# Tuning a minibinder against a gamma-glutamylcyclotransferase AIG2-like protein

A phenylalanine sits on a helix of our target, a gamma-glutamylcyclotransferase AIG2-like domain-containing protein, right beside an arginine. Its oily ring and its neighbor's positive charge present a binder with very different chemistry in a small space.

The target sequence: MKKRYYIAYGSNLNIRQMRMRCPSARIIGTSEIPDYELLFKGSRTGSYLTIEPKKGSRVPVAAWEVTVEDEQALDRYEGFPTFYYKTEMKLPIKGIRSGRIRMRNTFVYIMHENRPFGVPSRFYMATCLEGYRSFGFDETYLLDAIKTSRRMSHERK

The starting minibinder, 84 residues long: GKAELARLYQESFEATFRQFLGPNPAAPPPTDESQDREERKPRAVLRRLPRESGDDRALQRKARELRFFLDALSAYKKLEARGW

All structures and outcomes here are computational predictions, and none has been checked in the lab.

That ring is the target's Phe123, and the binder initially meets it with Thr16 and Phe20 from helix 1 and Phe69 from helix 3. Next door, the target's Arg122 forms salt bridges with the binder's Asp32, Asp36 and Glu80. A script chooses the mutations, and each candidate is built from and compared with the current lead, the best design so far.

## Glu14Leu and Lys77Asp

The binder's Glu14, in helix 1, grazes the target's Met20. Its Lys77, in helix 3, lies against the target's Arg122, although both are positive.

This candidate is predicted to bind more weakly, and the starting design stays the lead. No reliable bound arrangement emerges. An acid near arginine looks attractive on paper, but its effect cannot be separated from that of the new leucine.

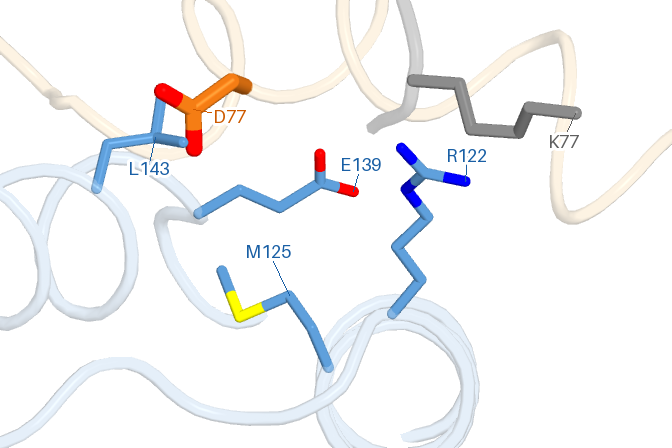
Lys77Asp is shown with the old side chain in gray, the new one in orange, and target residues Arg122, Met125, Glu139 and Leu143 in blue. In every panel, a dashed line is a polar contact in that particular model; the text counts only contacts that most of the models share.

## Pro23Val

Pro23, in the loop after the binder's first helix, rests on the target's Phe83.

With valine here, the binder is predicted to bind more weakly, so proline stays. The new contacts are uncertain. Proline restricts the backbone in a way valine cannot, and it may hold this loop in a shape that fits the target.

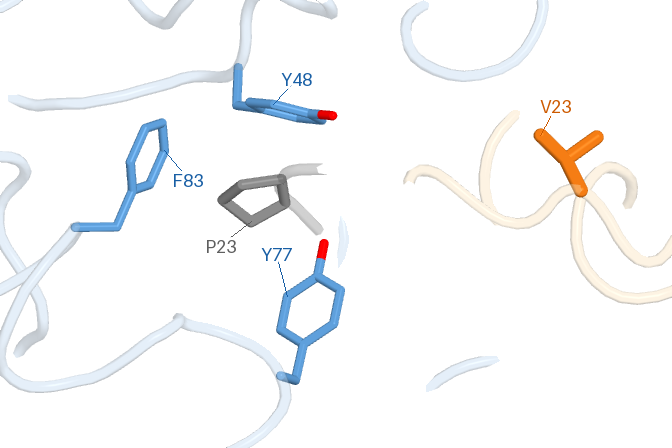
Pro23Val appears with the target's Tyr48, Tyr77 and Phe83.

## Glu65Tyr and Lys77Glu

Both mutations fall in binder helix 3. Glu65 forms a salt bridge with the target's Arg16, while Lys77 touches the target's Arg122.

The prediction is weaker binding, and the pair is dropped. The model cannot place this candidate with confidence. Tyrosine lacks the charge for a salt bridge, which could matter, though either mutation might be responsible.

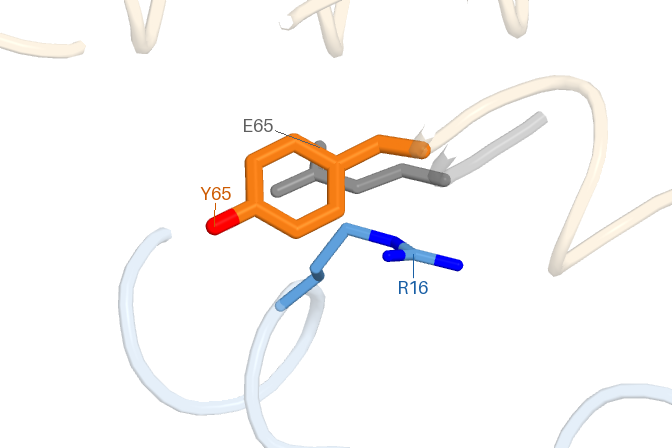
Glu65Tyr is drawn with the target's Arg16.

## Phe17Thr and Pro23Leu

The binder's Phe17, in helix 1, leans on the target's Met20, and its loop residue Pro23 meets the target's Phe83.

This version is expected to bind more weakly, leaving the lead unchanged. Its position on the target is unresolved. Another setback without Pro23 fits the idea that the loop needs its stiffness, but Thr17 may also contribute.

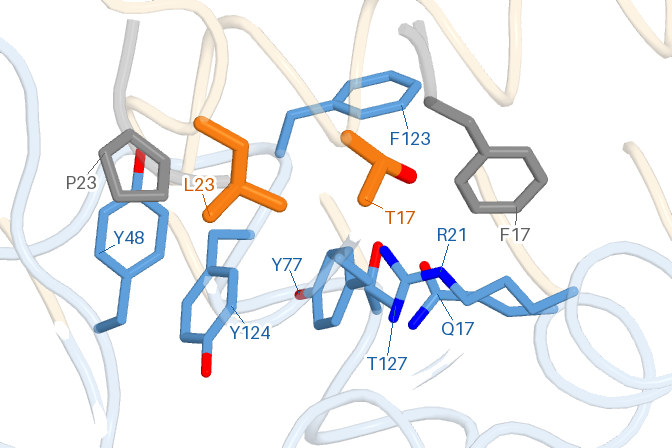
Phe17Thr and Pro23Leu are shown with target residues including Gln17, Arg21, Tyr48 and Tyr77.

## Phe69Tyr

Phe69, in binder helix 3, nestles against the target's Phe123, Ala126 and Thr127. Tyrosine keeps the ring and adds a hydroxyl.

The candidate is predicted to bind more weakly and is set aside. There is no dependable complex to inspect, but the hydroxyl may crowd this largely nonpolar patch or be buried without a hydrogen-bond partner.

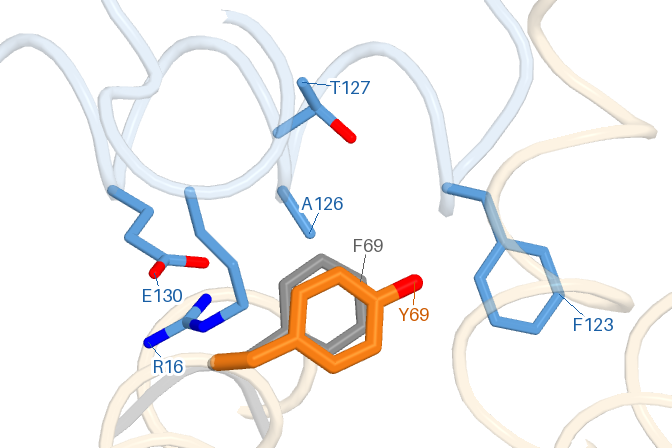
Phe69Tyr appears among the target's Arg16, Phe123, Ala126, Thr127 and Glu130.

## Phe20Leu and Leu21Phe

At the end of binder helix 1, Phe20 touches the target's Ser121 and Phe123. Leu21, just into the loop, contacts the target's Tyr77 and makes a backbone hydrogen bond to it.

Swapping the two weakens predicted binding, so neither is kept. The docking is uncertain. Since overall composition is unchanged, the result suggests that shape matters at one or both positions, beyond simple greasiness.

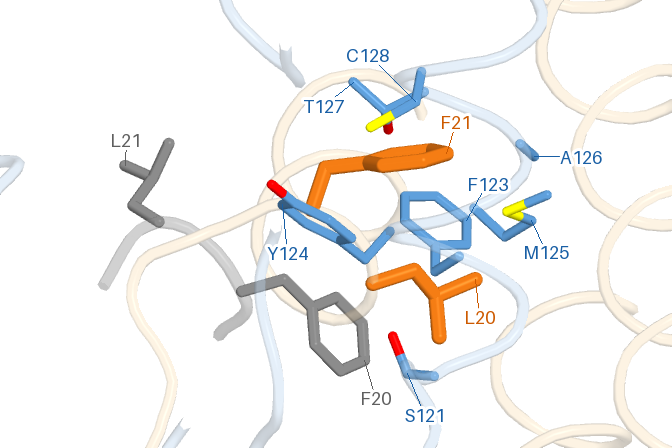
Phe20Leu and Leu21Phe are drawn with target residues including Ser121, Phe123, Tyr124 and Thr127.

## Pro29Leu

Farther along the same binder loop, Pro29 only brushes the target's Arg44.

Predicted binding is about the same, and the lead keeps its proline. Leucine does settle against Arg44, but the added contact brings no evident benefit, perhaps because a looser backbone offsets it.

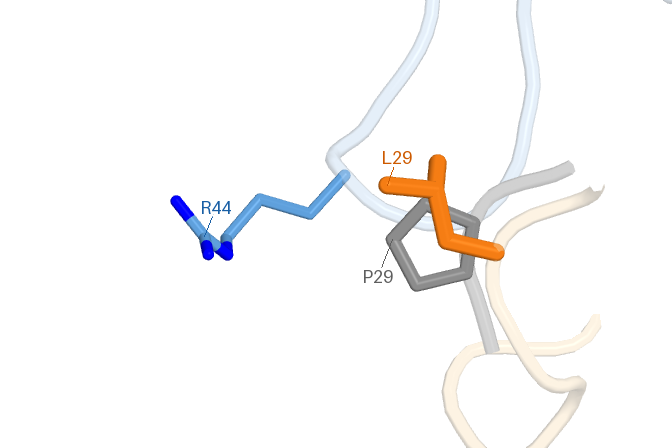
Pro29Leu is shown with the target's Arg44.

## Phe17Asp

Here the binder's Phe17, the helix 1 ring that lies on the target's Met20, becomes a short, negatively charged aspartate.

This candidate is predicted to bind more tightly and becomes the current lead. Asp17 forms a salt bridge with the target's Arg21. The binder's loop also gains contacts: Leu21 with the target's Phe123, Pro23 with its Glu78, and Pro30 with its Ser121. Charge pairing probably suits this spot better than the ring does and may help seat the loop. The uncharged threonine tried earlier could not form such a bridge.

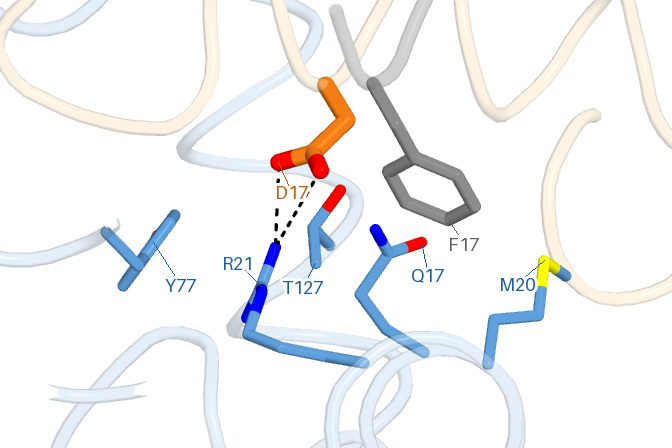
Phe17Asp appears with the target's Gln17, Met20, Arg21, Tyr77 and Thr127.

## Leu21Phe and Asp36Pro

The binder's Leu21 now sits among the target's Gln17, Phe123, Tyr124 and Thr127, with a backbone hydrogen bond to Tyr77. Asp36, in binder helix 2, pairs with the target's Arg122.

The double mutant is predicted to bind far more weakly and is discarded. It has no trustworthy placement, and both mutations are suspects. Phenylalanine may overfill the leucine's niche, while proline removes a charge and tends to disrupt helices.

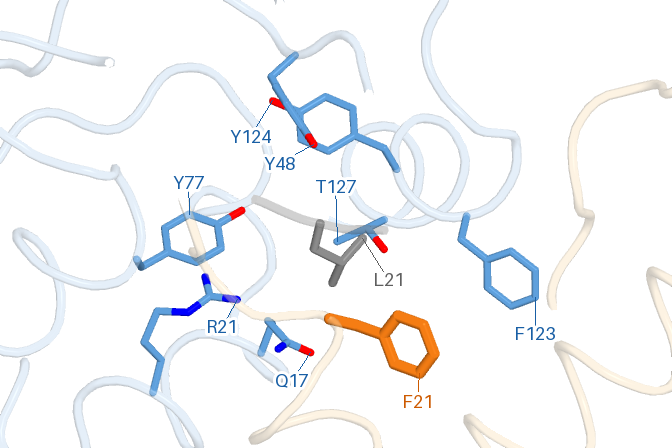
Leu21Phe is drawn with target residues including Gln17, Tyr77, Phe123, Tyr124 and Thr127.

## Phe69Asn

In the current lead, Phe69 presses on the target's Phe123 and Ala126. Asparagine is smaller and polar.

Modelled binding is much weaker, so phenylalanine remains. The new contacts cannot be assigned. Together with the tyrosine result, this suggests that the patch favors a fully nonpolar side chain of about phenylalanine's size.

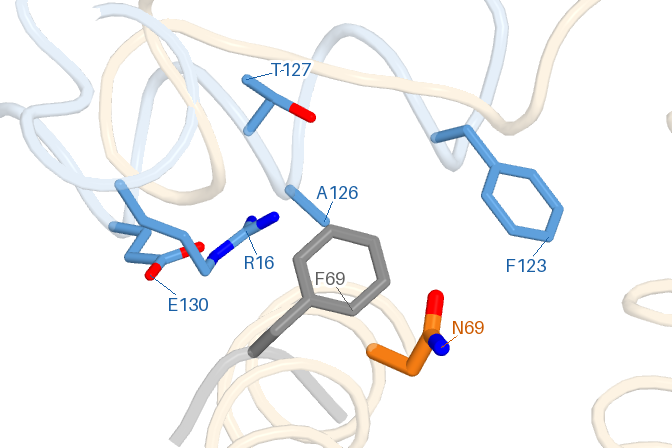
Phe69Asn is shown with the target's Arg16, Phe123, Ala126, Thr127 and Glu130.

## Gly22Asn and Lys77Trp

The binder's loop residue Gly22 makes a backbone hydrogen bond to the target's Tyr48. Lys77 still rests against the target's Arg122.

This candidate is expected to bind far more weakly, and the lead holds. The model finds no convincing fit. The loop may need glycine's unusual backbone freedom, or tryptophan may be too bulky beside Arg122.

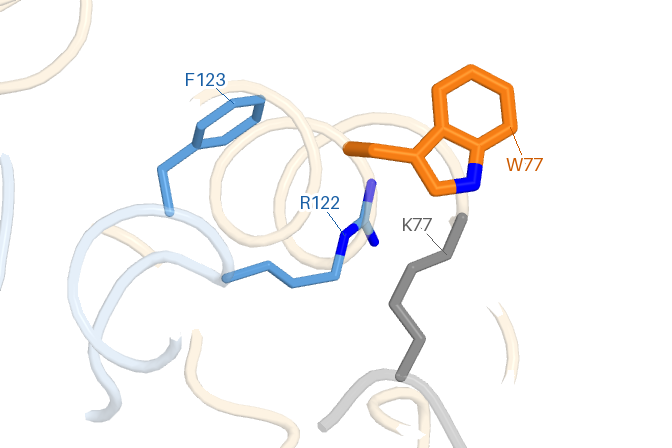
Lys77Trp appears with the target's Arg122 and Phe123.

## Ala72Val and Trp84Leu

Ala72, in binder helix 3, touches the target's Ala126. Trp84, at the binder's C-terminus, lies against the target's Ile146 and Arg150.

The candidate is predicted to bind far more tightly, and both mutations join Asp17 in the lead. Val72 keeps the Ala126 contact and reaches the target's Leu129. Leu84 fits against the target's Leu143 and Ile146 and makes a backbone hydrogen bond to Arg150.

Elsewhere, the binder's Tyr76 also gains Leu129, its Phe13 shifts from the target's Arg16 to Gln17, and its Leu21 trades packing on the target's Thr127 for Tyr77. A closer hydrophobic fit along helix 3 and the tail is a likely explanation, though neither mutation can take the credit alone.

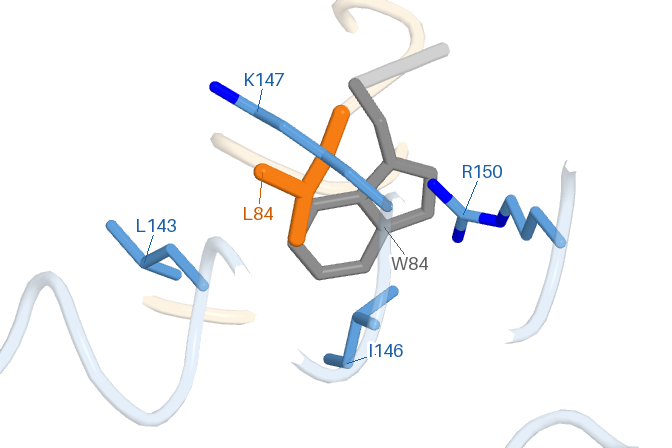
Trp84Leu is drawn with the target's Leu143, Ile146, Lys147 and Arg150.

## Pro50Glu

Pro50 lies in binder helix 2 and makes no lasting contact with the target.

With glutamate, the design is predicted to bind more tightly and takes the lead. Glu50 has no steady contact either, so local interactions do not explain the gain. Removing proline may steady the helix and adjust the interface from a distance. The binder's Phe13 returns from the target's Gln17 to Arg16, its Glu14 meets Met20, its Leu21 trades Phe123 for Gln17, and its Pro23 leaves the target's Tyr84.

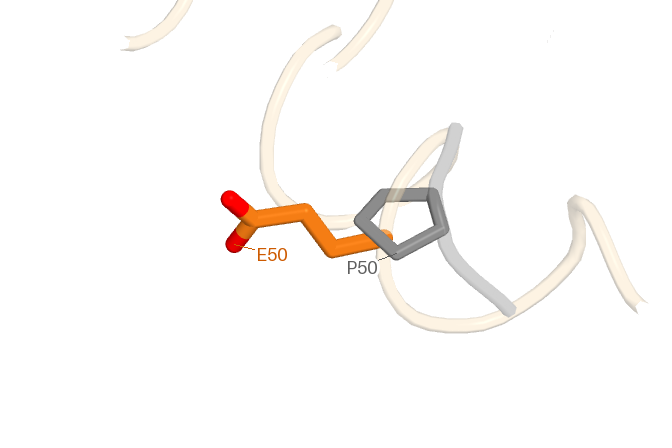
Pro50Glu is shown with no target residue near enough to draw.

## Glu38His and Pro42Leu

Also in binder helix 2, Glu38 touches the target's Phe123, while Pro42 has no consistent target partner.

This pair is expected to bind more tightly, and both mutations are carried forward. His38 and Leu42 each lie against Phe123, while the binder's Glu39 loses its contact there and its Leu73 gains one with the target's Arg122. Less charged surroundings may suit the ring, and losing another proline may help the helix. The separate contributions are unknown.

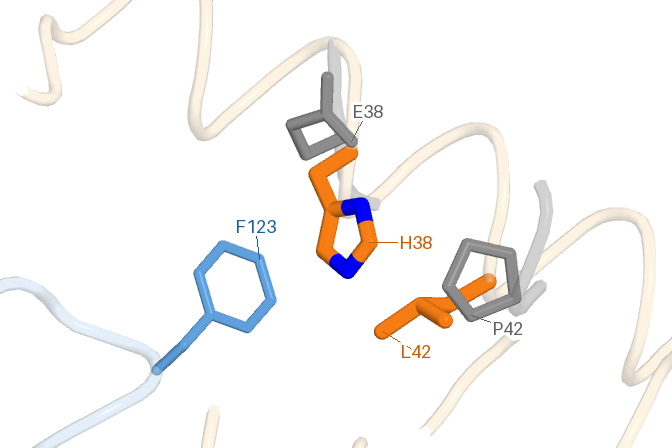
Glu38His and Pro42Leu appear with the target's Phe123.

## Glu65Gly and Lys77Thr

In helix 3 of the current lead, Glu65 only skims the target's Arg16, and Lys77 leans on the target's Arg122.

Predicted binding is essentially unchanged, so the lead stays. Gly65 makes glancing contact with the target's Arg16 and Glu130, as Thr77 does with Arg122. That arginine loses its salt bridges to the binder's Asp32 and Glu80 but gains one to Glu39. New backbone hydrogen bonds link the binder's Phe13 and Gln35 to the target's Gln17 and Arg122, respectively. These gains and losses may cancel.

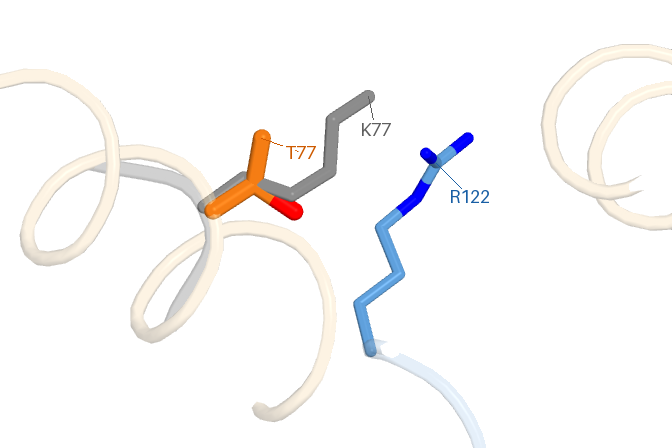
Lys77Thr is drawn with the target's Arg122.

## The resulting design

The overall best design carries Phe17Asp, Glu38His, Pro42Leu, Pro50Glu, Ala72Val and Trp84Leu. It is predicted to bind far more tightly than the start, with a confidently modelled interface.

Its sequence: GKAELARLYQESFEATDRQFLGPNPAAPPPTDESQDRHERKLRAVLRRLERESGDDRALQRKARELRFFLDVLSAYKKLEARGL

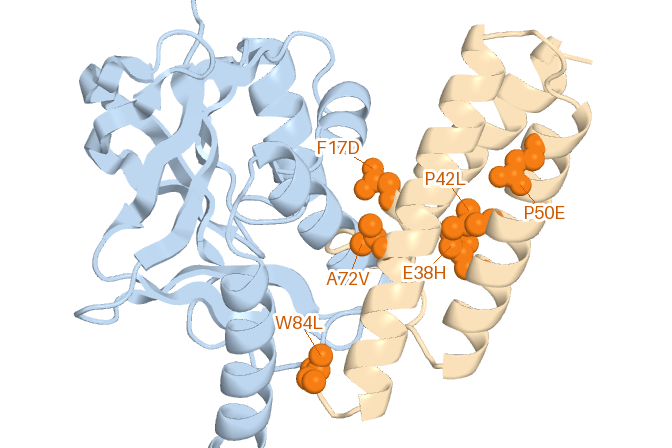
The whole complex shows the target in pale blue and the binder in pale orange, with side chains that differ from the start as orange spheres.

## What this target wants from a binder

The predictions favor a mostly nonpolar collar around the target's Phe123, built from the binder's Phe20, Leu21, Leu42, Phe69 and Leu73, with Thr16, Gln35 and His38 alongside. They also favor hydrophobic cover for the target's Ala126, Leu129, Leu143 and Ile146, supplied by the binder's Val72, Tyr76, Leu79 and Leu84.

Acidic side chains complete the modelled interface. The binder's Asp17 pairs with the target's Arg21, and its Asp32, Asp36 and Glu80 with Arg122, although that arginine seems able to change partners.

The predictions argue against polar groups at binder position 69 and against replacing Pro23 in the loop, whereas helix 2 fares better without prolines. Larger residues at positions 21 and 22 also look risky, though that evidence comes only from paired mutations.